Mutants of an antibody Fv modelled against a Corynebacterium RusA endodeoxyribonuclease

The surface covered by the binder was rich in lysine and consisted mostly of loops, with several prolines and a few helical residues. It belonged to a RusA family crossover junction endodeoxyribonuclease from Corynebacterium, and the sequence used may be one domain of the protein. All structures and binding effects were model predictions, and experiments might show something different.

Target sequence: MTEPPISFFTEGKPAPQGSKNAYKCGNRVLLVEASKKLPAWRTAVKNEASQHIHTPQQGPISLTLTFHLPRPKTLPKKIIHMIKKPDLDKLIRSTCDALTGVAYIDDNQINQITAQKIYTPKGTPPGCHITINRTPEPTRR

Starting antibody Fv: VH: QVQLVQSGAEVKKPGASVKVSCKASGYTFTSDDMVWVRQAPGQGLEWMGDLIPSNGKTFYSENFKGRVTMTRDTSTSTVYMELSSLRSEDTAVYYCAREDYDSDSLDHWGQGTLVTVSS VL: DIQMTQSPSSLSASVGDRVTITCQASQDTENDLSWYQQKPGKAPKLLIYYADDLEDGVPSRFSGSGSGQDYTLTISSLQPEDFATYYCLQNWFYTSTFGQGTKLEIK

The two are predicted to dock like this:
Amino acid sequence: MTEPPISFFTEGKPAPQGSKNAYKCGNRVLLVEASKKLPAWRTAVKNEASQHIHTPQQGPISLTLTFHLPRPKTLPKKIIHMIKKPDLDKLIRSTCDALTGVAYIDDNQINQITAQKIYTPKGTPPGCHITINRTPEPTRR
Amino acid sequence: QVQLVQSGAEVKKPGASVKVSCKASGYTFTSDDMVWVRQAPGQGLEWMGDLIPSNGKTFYSENFKGRVTMTRDTSTSTVYMELSSLRSEDTAVYYCAREDYDSDSLDHWGQGTLVTVSS
Amino acid sequence: DIQMTQSPSSLSASVGDRVTITCQASQDTENDLSWYQQKPGKAPKLLIYYADDLEDGVPSRFSGSGSGQDYTLTISSLQPEDFATYYCLQNWFYTSTFGQGTKLEIK
């Protein structure tokens, strides 16, 4: 018996999280300027998730993430697929990091992710649909 | 029909403070950030900082070293920028601009407020 | 702070010319870059956002390109009303940064 999945929509503008740690690279120190967009997105995810999840889940976690990114007004209606920045893998990273400590204790619990990014449907805000459940157990034979 | 209407020109002495207002209309005031930009005579645009109207949180340019304070009044849809310890190099046109949430860009600008600092 | 370097600082061109203006960031700005046009005595006007998205109501002769640290504004066929000063803005980091501007003048 698996618990029912938890689904919610986080309103906000999804922000990418780079993997670069620039203050010690080779034989010089690089300073990386902090982005205000990333904390805003992480806070939106954390706040919304906290309304639906009161105790972090333990065990294996499956995530489904559908990012809604703003559609330019001048983009022709025939253009369906969102194939511009921000990069999907960086959006996954920022969102999974924000869910840590709220939906699950450690992001190493996540063993399945299904994700996509789309242009926001007309009349809906940008954000991310997030579904969290336990990873299904393999069928025994 | 988004409009940003700023307060009128100011003449100040060095060491004084100035507070410029920016009244927004034609959109939901709390849905987009408000940005302040200045332009000294014959110079380029300089970002001063921004304010999130829904909670009042601000981010300021390091160039103003704690001299700038931005506030808002949600009941009047108005944002304020106060610059203290004025110097002659603070003579500029001060703009408010709406940072559109979706495009992350300054899509509407106020008319500008000239602040002149002279002894 | 992020440095935004525009090139050239000024440019002379004739009506009908193709013009390019570049903006280089000191760090990757995740394509969170916009372009503005300013005429004397007026507030700036948004042209392009997210590096290459055209603002509504802006003529299609304006286009943006680039990614990461290097961005370009192109005017494909210059019109008399296009003589102005152009600015880029990065808006990815806590501190936003304008380029120093490019003045486009009639030849």

Heavy and light chain residues carry the prefixes H: and L:, and target residues carry none. Numbering runs sequentially along each chain. Each mutant was made from the best design so far and compared with it, beginning with the starting Fv.

The first mutant combined H:D102F and L:D53M. H:D102, in CDR-H3, had rested against P70, while L:D53, in CDR-L2, had lain against P72 and formed a salt bridge with K84. Relative to the starting design, predicted binding deteriorated sharply. The mutant could not be placed reliably on the target, so its contacts were unknown. Methionine cannot pair with the charge of K84, a plausible cost, but the two swaps were not separated.

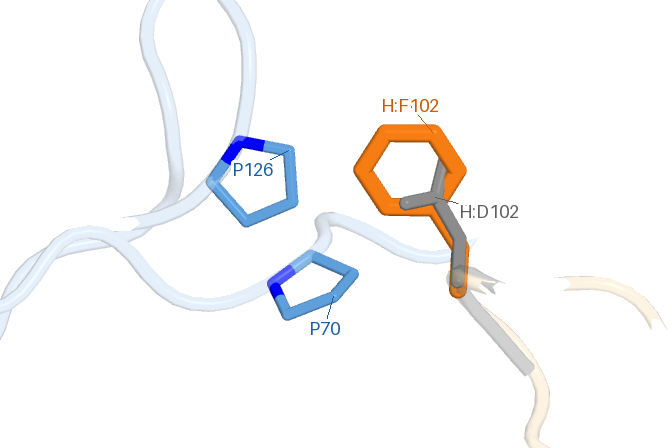
H:D102F near P70 and P126, laid onto the earlier design's pose, with the old side chain gray, the new one orange and target residues blue. Dashes in these pictures mark polar contacts in a single prediction; the description keeps to bonds found in a majority of the models.

L:F93Q replaced a CDR-L3 phenylalanine that had packed against A34. The binder bearing it was predicted to underperform the best design so far. No dependable pose emerged. A flexible, polar glutamine probably made a poor substitute for a flat ring against this target loop.

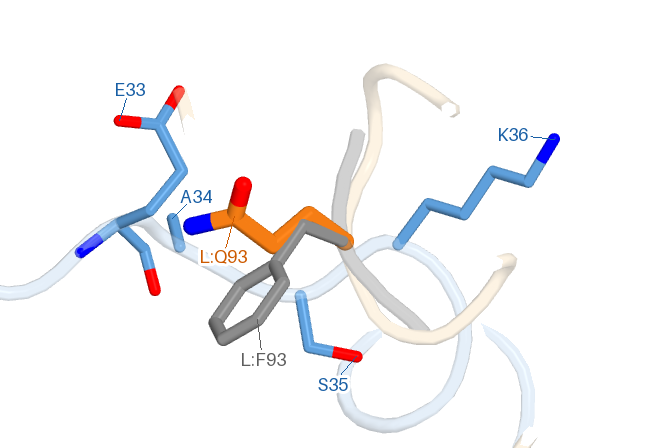
L:F93Q, laid onto the earlier design's pose, beside E33, A34, S35 and K36.

H:D50M and L:Y50F were tried together. H:D50, in CDR-H2, had formed a salt bridge with K36, and L:Y50, in CDR-L2, a hydrogen bond with K13. This mutant was modelled as a worse binder than the best design so far, and its placement was uncertain. Each swap removed a polar group suited to a lysine, a carboxylate or a hydroxyl, and either loss could have been responsible.

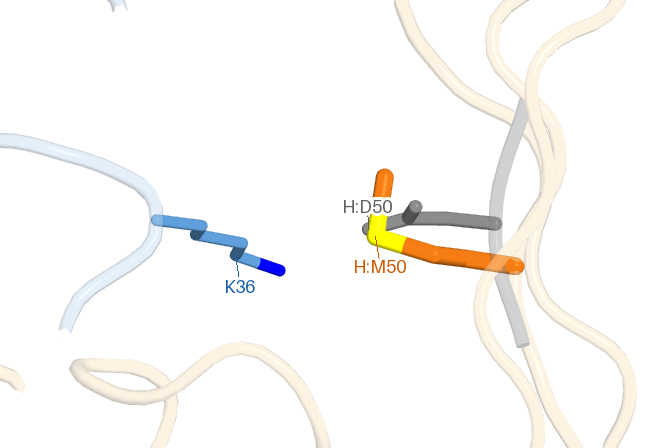
H:D50M shown with K36.

Another mutant paired L:N31S, at a CDR-L1 residue that had touched K85, with L:D53Q, at the partner of P72 and K84. Its predicted affinity declined steeply, and no trustworthy complex was obtained. Glutamine can form hydrogen bonds but has no charge to offer K84, although the shorter side chain at L:31 may also have contributed.

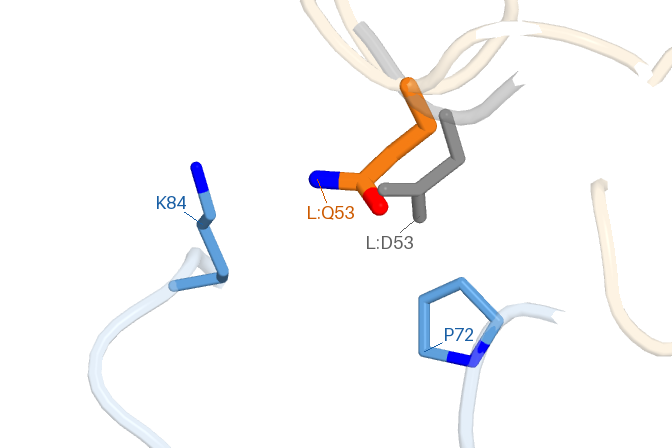
L:D53Q shown with P72 and K84.

H:D102W, at the contact with P70, was combined with L:T95S, at a CDR-L3 position with no consistent target contact. The computed verdict was essentially unchanged binding, and neither swap was kept. The tryptophan spread over G12, K13, P70 and P126, while the serine made no lasting contact. A large ring evidently had room here, but the wider contact brought the pair no net gain.

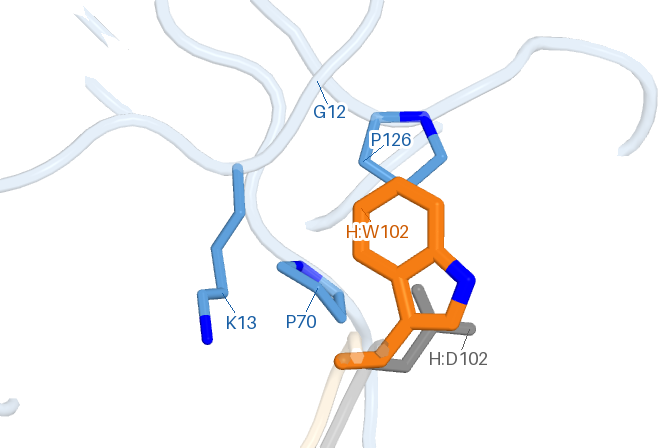
H:D102W among G12, K13, P70 and P126.

L:W92M altered a CDR-L3 tryptophan that had packed against A15, P16, S35 and K37, with a backbone hydrogen bond to S35. The mutant was predicted to bind far more loosely than the best design so far, and its pose was unresolved. Since methionine is also hydrophobic, the site probably required the breadth and rigidity of the indole ring.

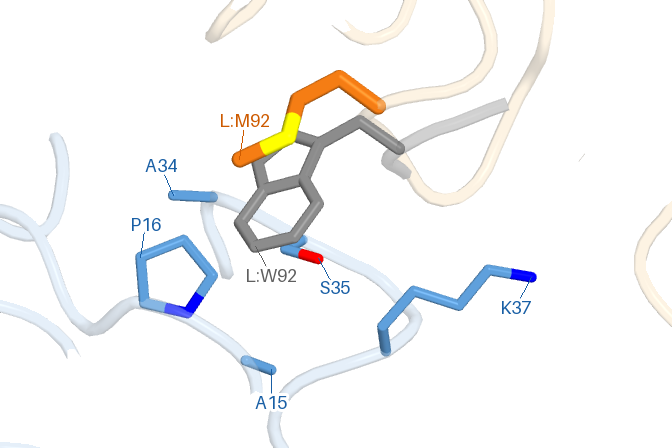
L:W92M shown with A15, P16, A34, S35 and K37.

H:D102G and L:D53E changed the aspartate beside P70 and the one that met P72 and K84. Relative to the best design so far, modelled binding deteriorated greatly, with no reliable pose. Glutamate retained the charge at L:53, so its extra length may have been unsuitable, or glycine may have loosened CDR-H3. All three replacements of L:D53 fared badly, which suggested a preference for aspartate, though each came with a second swap.

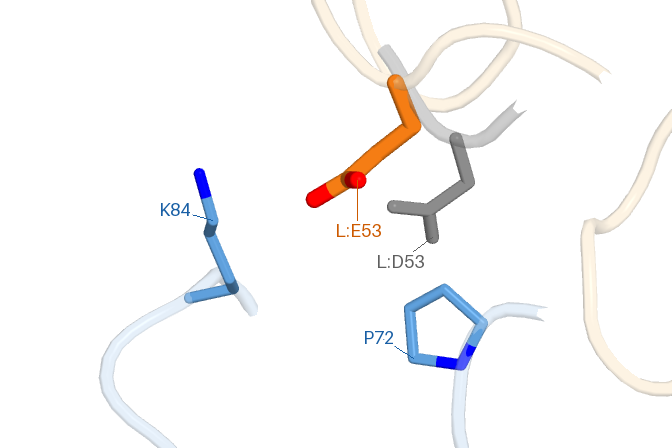
L:D53E shown with P72 and K84.

L:N31Q lengthened the amide side chain that had lain against K85. The binder bearing it was expected to underperform the best design so far. It could not be positioned with confidence, leaving no contacts to explain the cost of so conservative a swap.

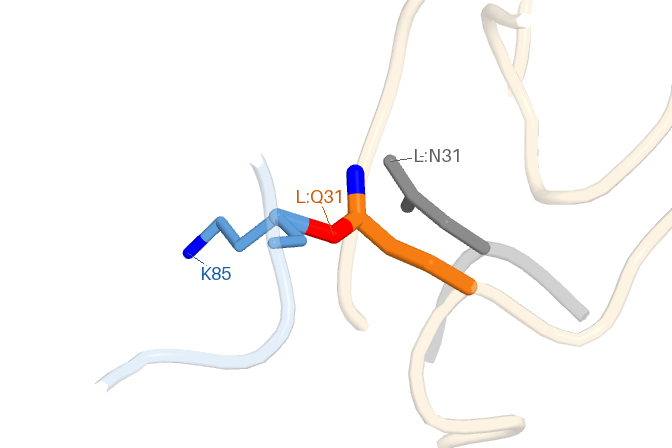
L:N31Q shown with K85.

H:D102W, at the P70 contact, was next paired with L:S96V, at a CDR-L3 serine that had only grazed K36. This mutant was predicted to be a better binder and became the best design so far. The tryptophan again covered G12, K13, P70 and P126, and the valine still only brushed K36. H:Y101 lost its packing against G12, and L:Y50 its hydrogen bond to K13. Because H:D102W had brought no gain alongside L:T95S, the valine may have helped, perhaps by steadying its loop, but it was never tested alone.

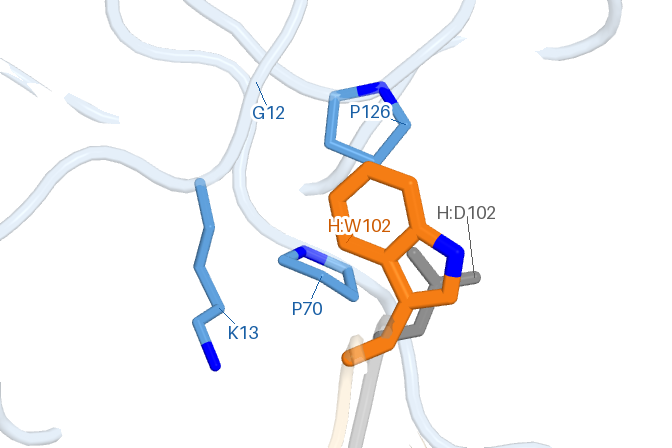
H:D102W shown with G12, K13, P70 and P126.

H:W102D restored the aspartate in place of that broadly packed tryptophan, and L:Y94E replaced a CDR-L3 tyrosine then lying against S35 and K36. Predicted affinity improved, and both swaps were carried forward with L:V96. H:D102 touched only P70, while L:E94 packed against K36 and made a main-chain hydrogen bond with A34. H:F59 gained contact with K36 and L:W92 with L38, and the L:Y50 bond to K13 returned, although L:L54 stopped packing against T74. Added negative charge plausibly suited the lysine-rich surface, but neither new acid formed a salt bridge and neither could be credited alone.

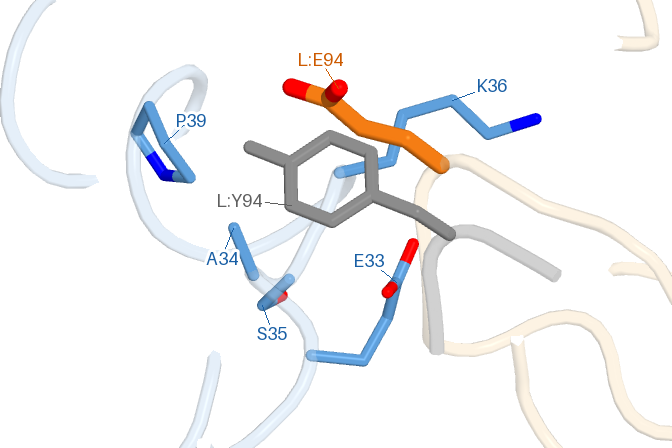
L:Y94E shown with E33, A34, S35, K36 and P39.

L:W92E put an acid in place of the tryptophan, which now packed against A15, P16, S35, K37 and L38 and made backbone hydrogen bonds to S35 and K36. The computed verdict was greatly reduced binding. The glutamate hydrogen-bonded to S35 and kept the main-chain bond to K36, but all of the ring's packing disappeared. L:N91 gained hydrogen bonds to K36 and K37, and H:F59 lost contact with K36. Polar contacts apparently could not replace the aromatic surface.

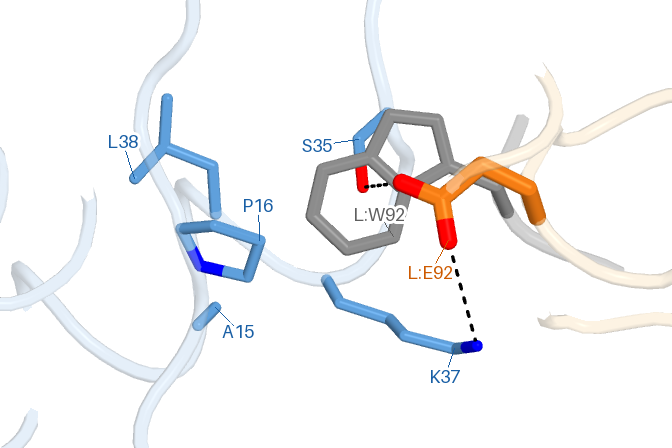
L:W92E shown with A15, P16, S35, K37 and L38.

H:S103Q changed a CDR-H3 serine in marginal contact with K13, and L:F93W enlarged a ring that by then rested on E33. The mutant was predicted to bind far more loosely than the best design so far. The glutamine remained marginal, and the tryptophan reached E33, A34 and S35, but L:W92 lost its contact with L38. The larger ring may have displaced its neighbor, though an effect of H:S103Q could not be excluded.

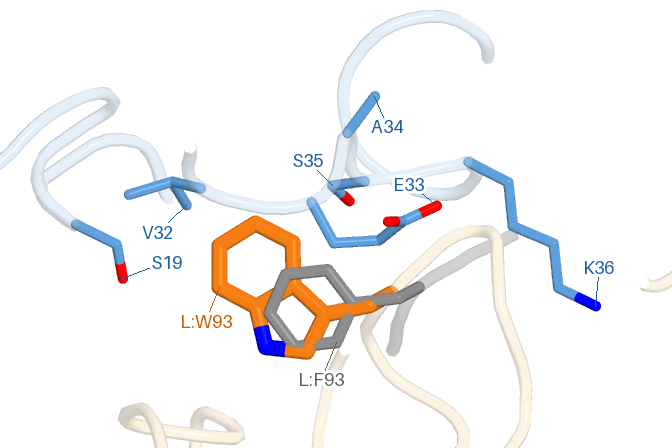
L:F93W shown with S19 and the stretch from V32 to K36.

H:S105G removed a CDR-H3 side chain that had no regular contact with the target. Modelled binding improved, and this mutant became the best design so far. The glycine made no steady contact either, so the contacts did not explain the gain. Extra backbone freedom might have helped the loop position the adjacent H:D104 against K13 and K37.

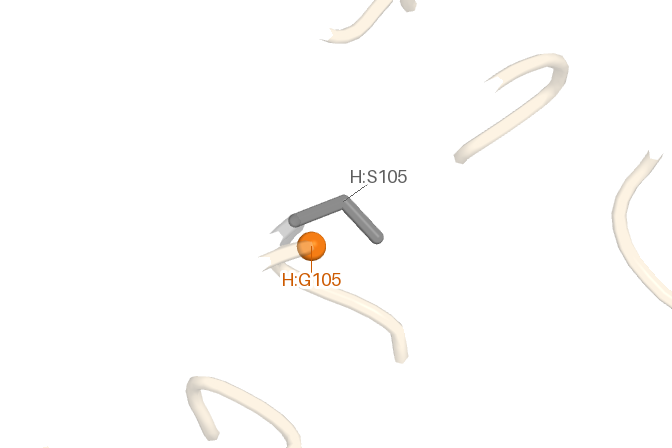
H:S105G, with no target residue close enough to be drawn.

L:W92E was then tried in the H:G105 background, where the tryptophan still spanned A15, P16, S35, K37 and L38. The binder bearing it was predicted to underperform the best design so far. The glutamate retained only the main-chain bond to K36, and L:E94 ceased to pack against A34. The penalty was less severe than before, but again pointed to a need for the ring.

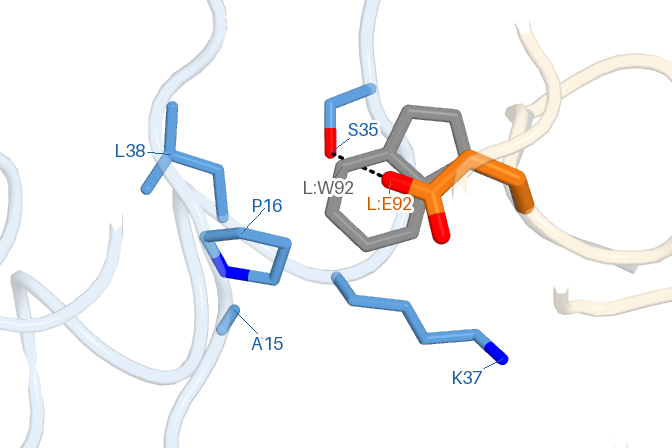
L:W92E in the H:G105 background, shown with A15, P16, S35, K37 and L38.

L:N31Y, at the K85 contact, was combined with L:L54Y, at a CDR-L2 residue whose backbone had hydrogen-bonded to T74. This mutant was modelled as about as good a binder as the best design so far, and was not kept. L:Y31 extended over P16, K85 and P86, L:Y54 preserved the backbone bond, and L:E94 lost its packing against A34. Gains and losses may have cancelled. Tolerance of tyrosine suggested that size alone had not caused the earlier result with L:N31Q.

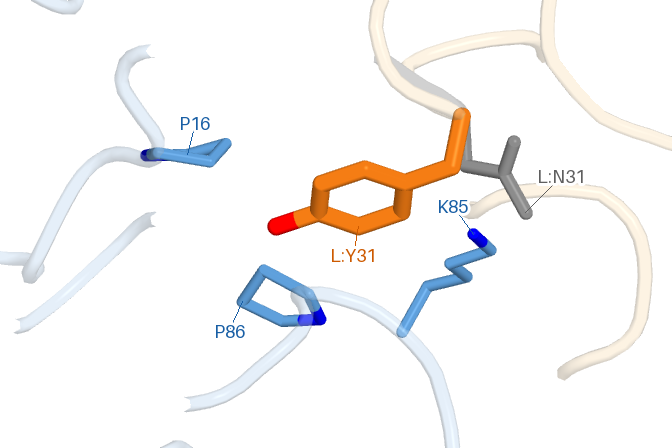
L:N31Y shown with P16, K85 and P86.

The best design overall carried H:S105G, L:Y94E and L:S96V. It was predicted to bind far better than the starting Fv, and its interface was modelled with confidence.

Final design: VH: QVQLVQSGAEVKKPGASVKVSCKASGYTFTSDDMVWVRQAPGQGLEWMGDLIPSNGKTFYSENFKGRVTMTRDTSTSTVYMELSSLRSEDTAVYYCAREDYDSDGLDHWGQGTLVTVSS VL: DIQMTQSPSSLSASVGDRVTITCQASQDTENDLSWYQQKPGKAPKLLIYYADDLEDGVPSRFSGSGSGQDYTLTISSLQPEDFATYYCLQNWFETVTFGQGTKLEIK

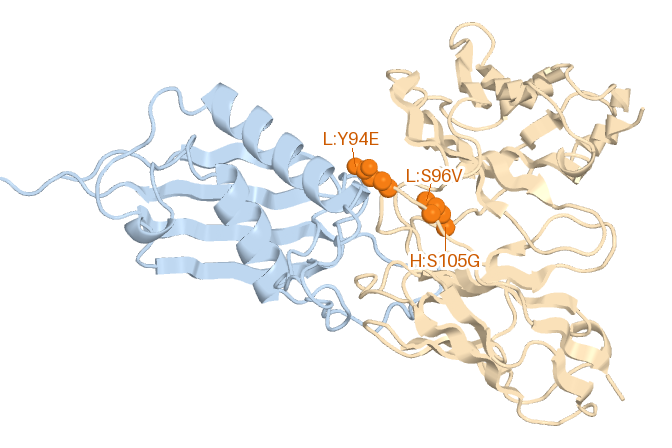
The whole final complex, with the target pale blue, the binder pale orange and side chains that differ from the start as orange spheres.

Overall, the predictions favored acidic side chains facing the target's lysines around an aromatic anchor. In the final model, H:D50 paired with K36, H:E99 with K37, H:D104 with K13 and K37, L:E30 with K90, and L:D52 and L:D53 with K84, while H:Y101 and L:Y50 hydrogen-bonded to K13. Most of these residues were never varied, so their importance was inferred from the structure. The clearest preference was for tryptophan at L:92, against A15, P16, S35, K37 and L38, with phenylalanine beside it at L:93. Glycine was favored at H:105, as were glutamate at L:94 and valine at L:96 in the combinations tested. The predictions argued against replacing L:W92, even with an acid, against glutamine at L:31 or L:93 and, less directly, against altering L:D53 or stripping polar groups from the lysine contacts. Larger rings at H:102, L:31 and L:93 touched more of the target without any clear predicted benefit.